# Designing a nanobody against an aspartyl protease

The target is an aspartyl protease: MGLLYIQGTVTGPTGEQDTLQFLLDTGVIYTVLPLETWRKIRLKPQRSICCRLSDGTVLARKVAECHIRVTQGNRSTPVVLGEQNDEALLGMVTLEELGMVMNILTRRIQPLRMIIA

The starting nanobody, numbered sequentially like the target: QVQLQESGGGLVQAGGSLRLSCAASGSISNIPVMGWYRQAPGKQRELVAAILRSGLANYANSVKGRFTISRDNAANTVYLQMNSLKPEDTAVYYCNVLVRRGPGTFDFYWGQGTQVTVSS

The predicted pose of the binder on its target:
């Protein structure tokens, strides 16, 4: 399975935006924003949660909410505030909120056509 | 305010099975994520498995094929079926939920933990 990227625009609480290429990563629960991105859009930490890094290390990480827009839709979503060298990752919660589901049988990303209650 | 009640931990021999449960109660409107973390003595807390309202699940590599997470959305309850247990699975297991109440309003809640001990 190759790497899947999607372009997304994030908007902070004061209106600043940044447009990124997100790696779709079902190995993470929450979307991760790079340090430069969440600083540019002026996010402030709201909560903390334990996260697993790509090398298996577990750290407490800060979480905030921001708005994200992709071709398939837009939502406010919780994001992990990335540290130095963290990549932009689009995680499972954001994918579900946008109605995007990786169908294991088709091995492609597709928006759902059903309403999630 | 949300309360989490865990149950199902205990002592088991290697190769055995346990089933953990965690019920959420209180002021609950939306729980997008429910999951299990664990912490062994002297180690950091790590994700074991998480499950979304849709049933989409995520597992740590060390437990894939042995553990199964499930949830009952009507009962706000998450389960972890743990099979083929190993001494390395010995840890305190914590239930964790994300509760969302609206834009900018979300919190993580943790259970008090339940001890799982796997003897060799």
């Amino acid at each position: 399975m190759g790497l899947l990227y999607i372009q997304g625009t994030v908007t902070g609480p004061t209106g600043e935006q940044d447009t990124l290429q997100f790696l779709l990563d079902t190995g993470v629960i929450y979307t991760v924003l790079p340090l430069e991105t969440w600083r540019k859009i002026r996010l402030k930490p709201q909560r903390s949660i334990c996260c697993r890094l790509s090398d298996g290390t577990v750290l407490a990480r800060k979480v905030a909410e921001c708005h994200i827009r992709v071709t398939q839709g837009n939502r406010s979503t919780p994001v992990v505030l990335g540290e130095q060298n963290d990549e932009a990752l689009l995680g499972m919660v954001t994918l579900e909120e946008l109605g995007m589901v990786m169908n294991i049988l088709t091995r492609r990303i597709q928006p759902l056509r059903m309403i999630i209650a | 305010q949300v309360q989490l009640q865990e149950s199902g931990g205990g002592l088991v021999q290697a190769g055995g099975s346990l089933r953990l449960s965690c019920a959420a109660s209180g002021s609950i409107s939306n729980i997008p994520v429910m999951g299990w973390y664990r912490q062994a003595p002297g180690k950091q807390r790590e994700l074991v498995a998480a499950i979304l309202r849709s049933g989409l699940a995520n597992y740590a590599n060390s437990v894939k094929g042995r553990f199964t997470i499930s949830r009952d959305n009507a009962a706000n309850t998450v389960y972890l079926q743990m099979n083929s247990l190993k001494p390395e699975d010995t840890a305190v297991y914590y239930c964790n939920v994300l509760v969302r109440r609206g834009p900018g309003t979300f919190d993580f809640y943790w259970g008090q933990g339940t001890q799982v001990t796997v003897s060799s």

All structures and outcomes here are computed predictions, and none has been measured.

## 1. What does R100L do?

The starting nanobody is the first parent sequence, the running best on which each variant is built and against which it is compared. Its R100, in CDR3, forms salt bridges with the target's E65 and E97.

Prediction: The variant ranks lower and is dropped.

The model finds no reliable placement for it. Leucine has no charge to offer the glutamates, so the lost salt bridges are the likely cause.

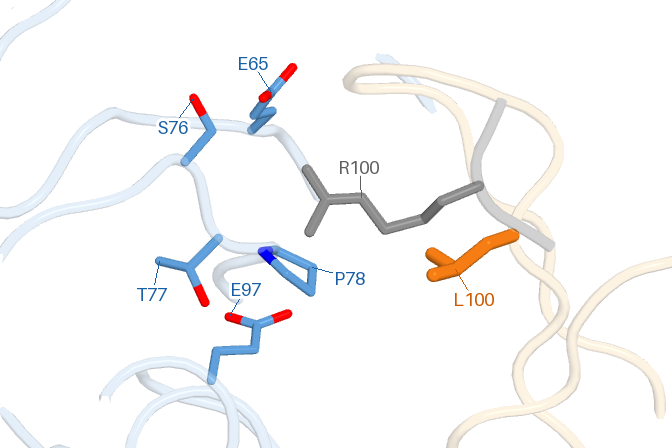
R100L near target E65 and E97, with the old side chain gray, the new one orange and target residues blue. Only one of the repeated predictions is pictured each time, with dashes for its possible hydrogen bonds; the discussion ignores those that don't recur across predictions.

## 2. How do N58L and F106L fare together?

N58, in CDR2, hydrogen-bonds to the backbone of target T26 and rests against M92. F106, in CDR3, lies against target Q46, R47, V63, A64 and E65, with a backbone hydrogen bond to R47.

Prediction: The pair scores below the parent sequence, which stays.

The binding mode becomes uncertain. Leucine can supply neither asparagine's side-chain hydrogen bond nor phenylalanine's broad ring, and either loss could matter.

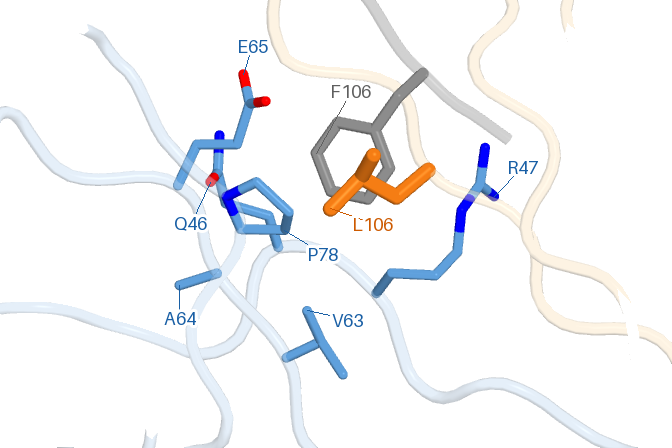
F106L beside target R47, V63 and E65.

## 3. What happens with V33R?

V33, in CDR1, makes a hydrophobic contact with I29 on a target loop.

Prediction: This substitution is expected to reduce affinity and is not kept.

No dependable pose emerges. A long, charged arginine probably fits poorly where a compact valine meets a nonpolar surface.

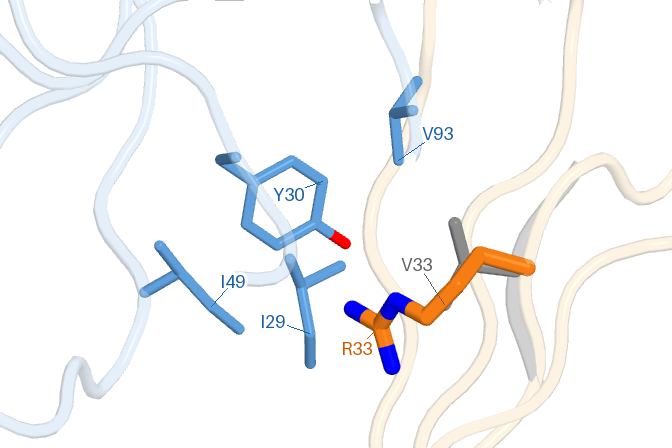
V33R overlaid on the parent's pose, near target I29, Y30 and V93.

## 4. What is the effect of L56N?

L56, in CDR2, leans on M92 in a helical part of the target.

Prediction: L56N ranks higher and becomes the parent sequence.

The asparagine only grazes target M92 and E96, so the contacts do not explain the gain.

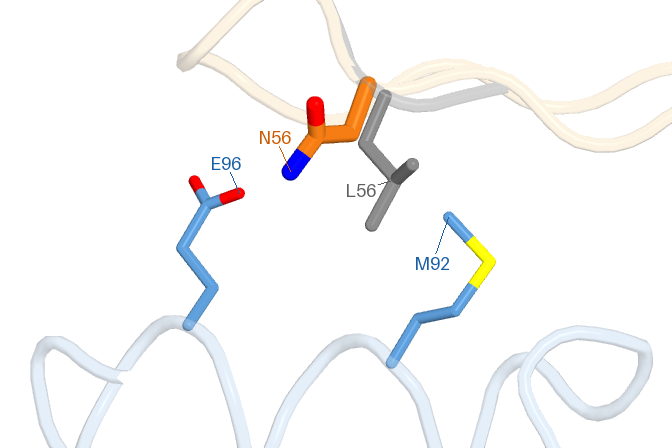
L56N next to target M92 and E96.

## 5. What about L52I with T105S?

L52, in CDR2, sits against target M92 and E96. T105, in CDR3, only brushes target E65.

Prediction: The variant ranks about level with the parent sequence, which is retained.

I52 and S105 touch the same target residues as their predecessors. Both substitutions preserve the character of the side chain, which probably explains why so little changes.

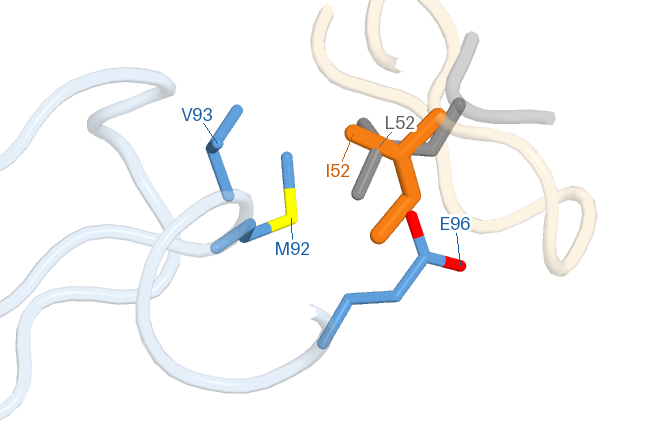
L52I beside target M92, V93 and E96.

## 6. Where do R100K and G104L land?

Both positions are in CDR3. R100 pairs with target E65 and E97, while G104 has only glancing contact with target Q46 and E65.

Prediction: They score far below the parent sequence and are discarded.

The complex cannot be modelled with confidence. Lysine keeps the charge but lacks arginine's broad hydrogen-bonding head, and leucine may restrict a loop that glycine leaves flexible. The two effects cannot be separated here.

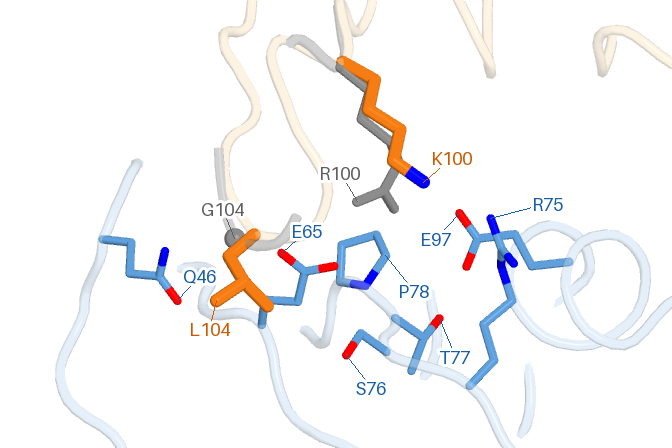
G104L and R100K overlaid on the parent's pose, near target Q46, E65 and E97.

## 7. How does F106Y compare?

In the current parent sequence, F106 nestles against target R47, V63, A64, E65 and P78, and its backbone bonds to R47.

Prediction: F106Y is expected to reduce affinity sharply, so phenylalanine stays.

The nanobody no longer settles into a clear position. Tyrosine adds only a hydroxyl, which suggests that this site has little room for extra length or polarity at the ring's tip.

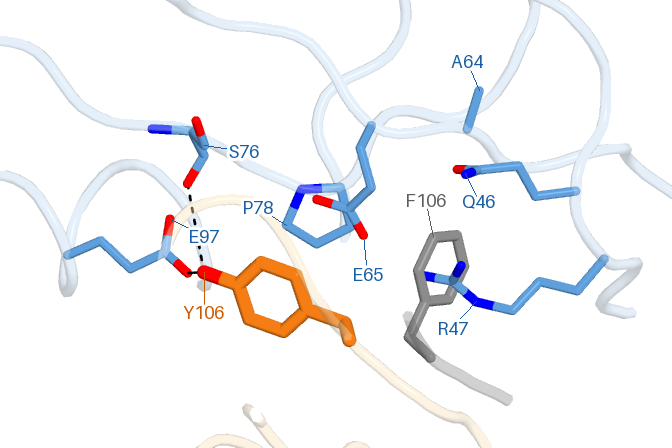
F106Y among target R47, A64, E65 and P78.

## 8. What do S54H, N96M and F106L do?

S54, in CDR2, makes both backbone and side-chain hydrogen bonds to target E96. In CDR3, the nanobody's N96 just reaches target I49, and F106 fills the site by target R47 and V63.

Prediction: This combination ranks much lower and is set aside.

Its placement is unresolved. Histidine may be too bulky to reproduce serine's bonding, and leucine covers less surface than phenylalanine, but no single substitution can be blamed.

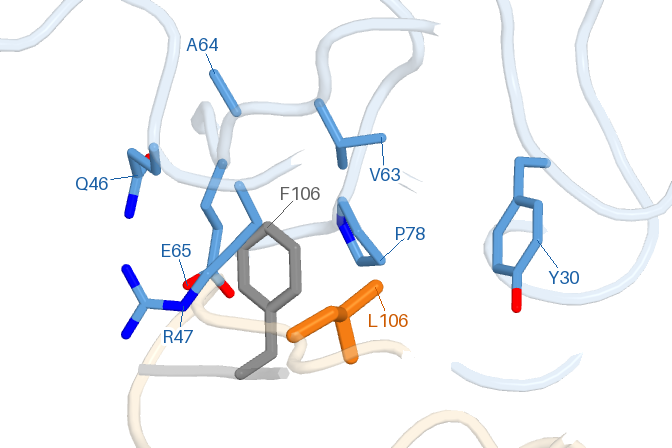
F106L overlaid on the parent's pose, with target R47, V63 and P78.

## 9. What happens with F106Q?

This substitution puts a flexible amide in place of the CDR3 ring that contacts target R47, V63, A64, E65 and P78.

Prediction: The variant scores well below the parent sequence and goes no further.

No trustworthy complex results. Taken with F106Y, this suggests that the site prefers a flat, wholly nonpolar side chain, even with charged residues around it.

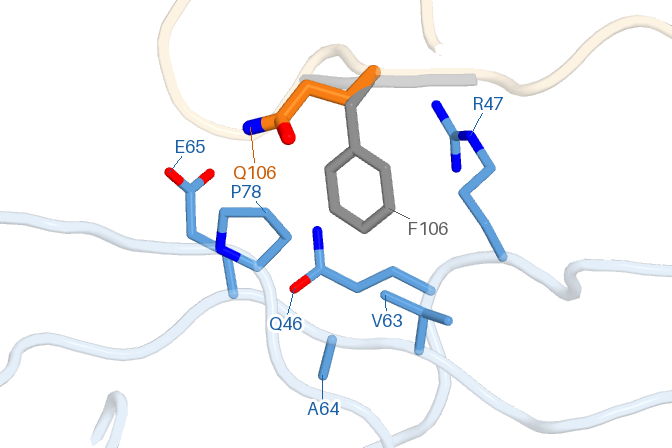
F106Q beside target R47, V63 and E65.

## 10. How do L52G and F108G fare?

L52 contacts target M92 and E96 from CDR2. F108, in CDR3, covers a hydrophobic patch formed by target Y30, I49 and V63.

Prediction: A large drop in affinity is expected, and neither substitution is kept.

The model cannot place this variant firmly. Glycine removes both side chains and loosens the backbone, plausibly leaving gaps in two parts of the interface.

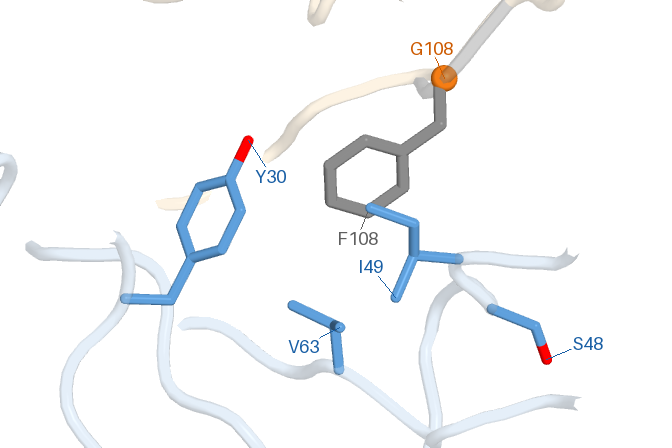
F108G overlaid on the parent's pose, facing target Y30, I49 and V63.

## 11. What comes of A50F, L52I and T105S?

A50, in CDR2, touches only target I29. L52 lies against target M92 and E96, and T105 skims target E65.

Prediction: The variant ranks much higher, and all three substitutions enter the parent sequence.

F50 spreads across target G27, V28, I29 and M92. I52 adds a contact with target V101, the nanobody's N56 now reaches target V101 and L105, and S105 has no consistent partner.

Since L52I and T105S made little difference on the same parent in round 5, the gain points to A50F. Its ring probably fills space between the target's loop and helix that alanine leaves empty.

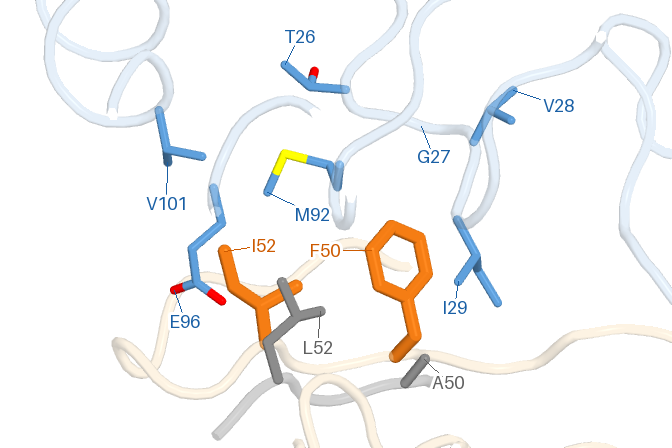
A50F and L52I against target G27, V28, I29, M92 and V101.

## 12. What is the effect of S54T, R100Q and F108K?

S54 hydrogen-bonds to target E96. R100 pairs with target E65 and E97, though it also sits near the positively charged target R75. F108 contacts target Y30, R47, S48, I49 and V63.

Prediction: The trio falls far below the parent sequence, which is unchanged.

The pose is left in doubt. Threonine may crowd the bonds to E96, glutamine cannot form salt bridges, and lysine brings charge to a largely hydrophobic patch. Any of these could contribute.

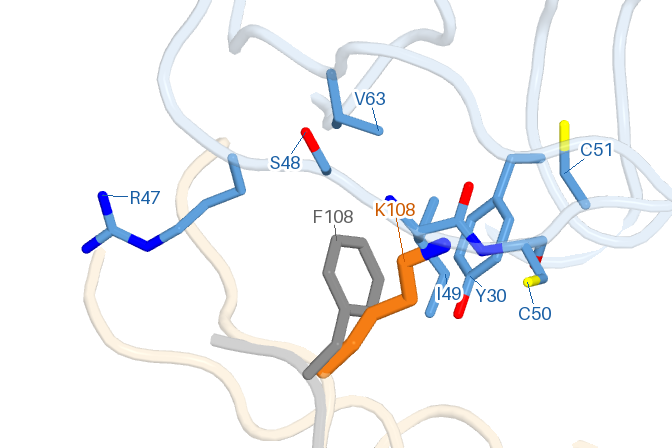
F108K overlaid on the parent's pose, near target Y30, R47, I49 and V63.

## 13. What about F106V, D107I and F108M?

These are consecutive CDR3 positions. F106 contacts target Q46, R47, V63 and A64, D107 forms a salt bridge with target R47, and F108 covers the patch around target Y30 and I49.

Prediction: Affinity is expected to fall steeply, and the variant is dropped.

No convincing arrangement is found. All the replacements are hydrophobic, so this stretch seems to need something more specific, perhaps ring shape, the aspartate's charge or both.

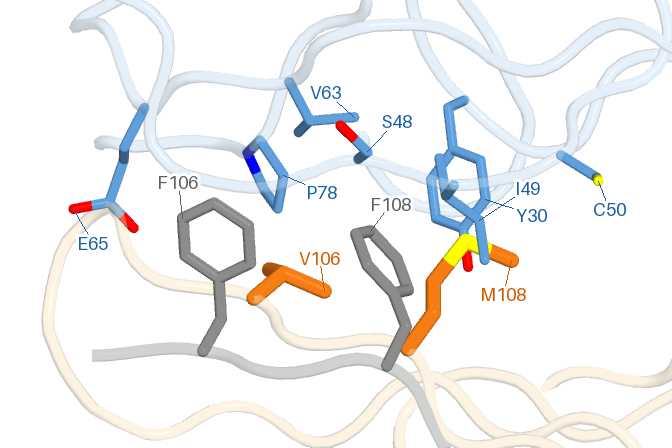
F106V and F108M overlaid on the parent's pose, by target Y30, I49, V63 and P78.

## 14. How do N58T and F106E compare?

N58 bonds to the backbone of target T26 and touches G27. F106 lies against target Q46, R47, V63 and A64.

Prediction: The pair ranks far lower and is not carried forward.

The nanobody shifts on the target. T58 keeps the bond to T26, while E106 forms a salt bridge with target R47 and a hydrogen bond to Y30, but also approaches the like-charged E65. Elsewhere, the nanobody's P32, Y37 and Q44 gain contacts with target E96, I116 and R52, respectively, and its V33 loses target I29, Y30 and V93. The new interactions apparently do not repay the lost hydrophobic packing.

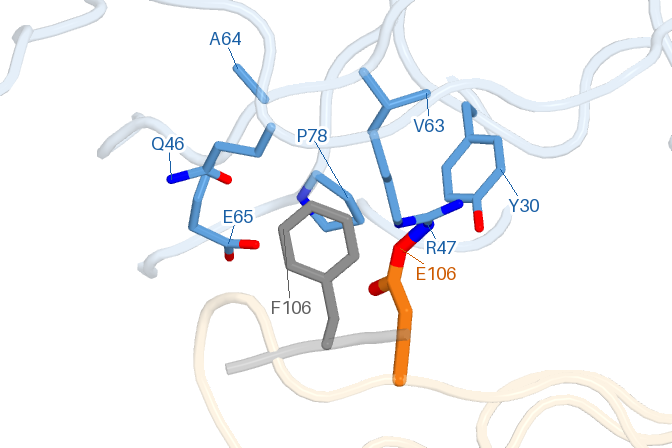
F106E near target Y30, R47 and E65.

## 15. What does R100W do?

A large, neutral ring replaces the CDR3 arginine that bridges target E65 and E97 close to R75.

Prediction: R100W scores far below the parent sequence, so arginine remains.

The model gives no firm binding mode. As with R100L, losing the salt bridges probably outweighs any relief of repulsion from R75, and tryptophan's bulk may add to the cost.

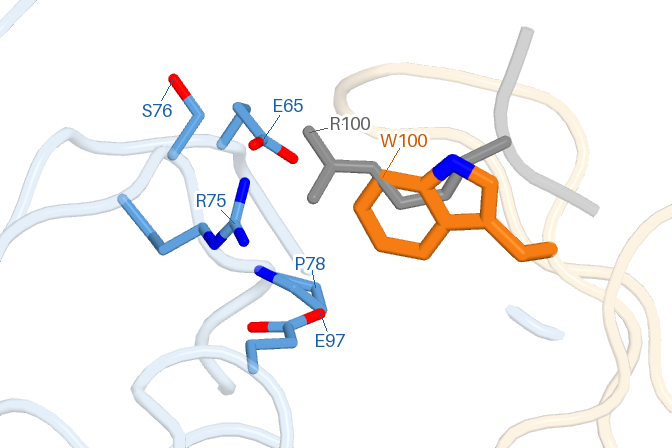
R100W among target E65, R75 and E97.

## 16. Where do P32T, V33T and F50G land?

In CDR1, P32 lightly touches target V93 and E96, and V33 contacts target I29, Y30 and V93. F50, in CDR2, spans target G27, V28, I29 and M92.

Prediction: The variant ranks much lower and is discarded.

Its position on the target is unclear. Removing the ring associated with the gain in round 11 is a likely contributor, though losing proline's rigidity or adding a hydroxyl at position 33 could also hurt.

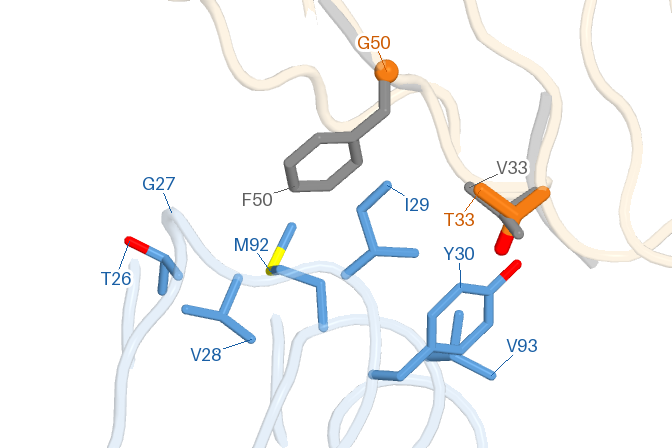
F50G and V33T overlaid on the parent's pose, near target I29, Y30, M92 and V93.

## 17. What comes of N58T, P103H and F106M?

N58 bonds to the backbone of target T26. In CDR3, P103 makes slight contact with target E65, and F106 occupies the site by target R47 and V63.

Prediction: These substitutions are expected to reduce affinity greatly, and the parent sequence stands.

A reliable pose is lacking. Methionine may be a poor stand-in for a rigid ring, and replacing proline may reshape CDR3, but their shares and that of N58T are unknown.

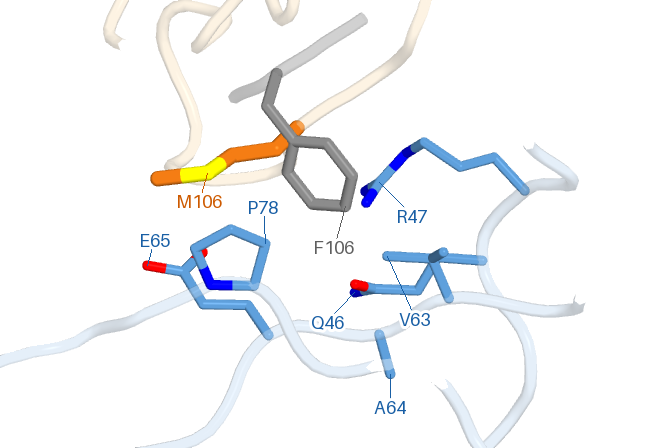
F106M beside target R47, V63, A64 and P78.

## 18. How do N56Y and G104E fare?

N56, in CDR2, rests against target V101 and L105. G104, in CDR3, makes a backbone hydrogen bond to target E65.

Prediction: The pair scores above the parent sequence and replaces it.

Y56 hydrogen-bonds to both the backbone and side chain of target T26, while lying against T26, M92 and L105. E104 contacts target S76 in place of the bond to E65, and the nanobody's F106 regains contact with E65. Tyrosine's mix of ring and hydroxyl seems well suited to this partly polar surface, but neither substitution is tested alone, so the credit belongs to the pair.

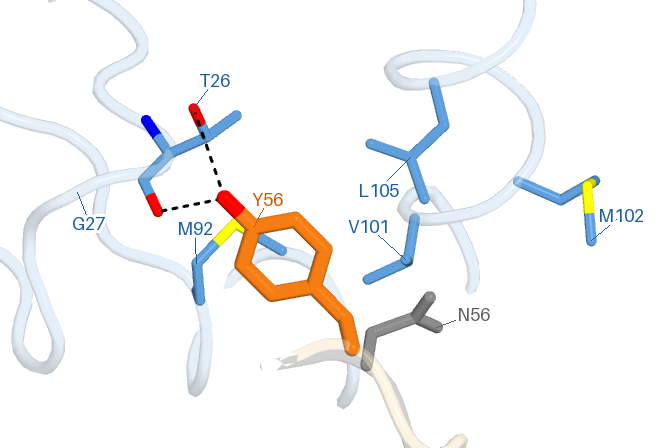
N56Y beside target T26, M92 and L105.

## 19. What happens with F50L, R100S and F106A?

F50 covers target G27, V28, I29 and M92. R100 pairs with target E65 and E97, and F106 contacts target Q46, R47, V63, A64, E65 and P78.

Prediction: The variant ranks far below the parent sequence and is dropped.

The model cannot settle on a complex. Each replacement is smaller, and together they remove two rings and a charge, probably weakening several anchors at once.

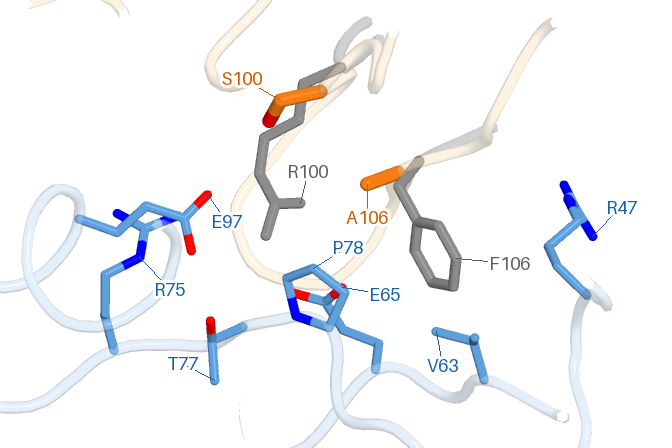
F106A and R100S overlaid on the parent's pose, near target R47, V63, E65 and E97.

## The best design and what the target wants

The best design comes from round 18. It carries A50F, L52I, L56Y (by way of asparagine), G104E and T105S, ranks far above the starting nanobody, and has a confidently predicted interface.

Its sequence is: QVQLQESGGGLVQAGGSLRLSCAASGSISNIPVMGWYRQAPGKQRELVAFIIRSGYANYANSVKGRFTISRDNAANTVYLQMNSLKPEDTAVYYCNVLVRRGPESFDFYWGQGTQVTVSS

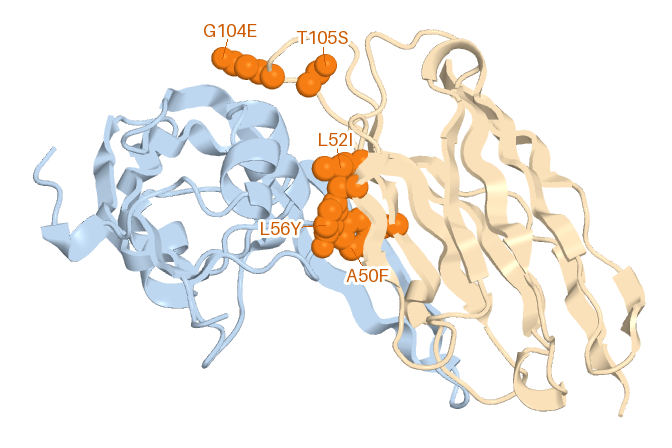
The final complex, with the target pale blue, the nanobody pale orange and side chains that differ from the start shown as orange spheres.

Where the target's T26–Y30 loop meets the helix bearing M92, the predictions favor hydrophobic filling. On the nanobody, that means phenylalanine at 50, the best-supported large gain, alongside a compact V33 and leucine or isoleucine at 52. Polar groups line this region: S54 bonds to target E96, while Y56 and N58 bond to target T26. The evidence for those particular side chains comes only from combined substitutions.

Along the target's strands, the predictions favor CDR3 with arginine at 100 for target E65 and E97, and phenylalanine at 106 for the site around target R47, V63 and P78. D107 pairs with target R47, and F108 covers target Y30, I49 and V63, although neither is changed alone. Positions 104 and 105 appear more permissive.

The clearest things to avoid are arginine at 33, an uncharged hydrophobic residue at 100, and a polar group at 106, even one as small as tyrosine's hydroxyl. Every variant that replaces R100, F106 or F108 ranks lower, so the predictions favor keeping those anchors and improving the fit around CDR2.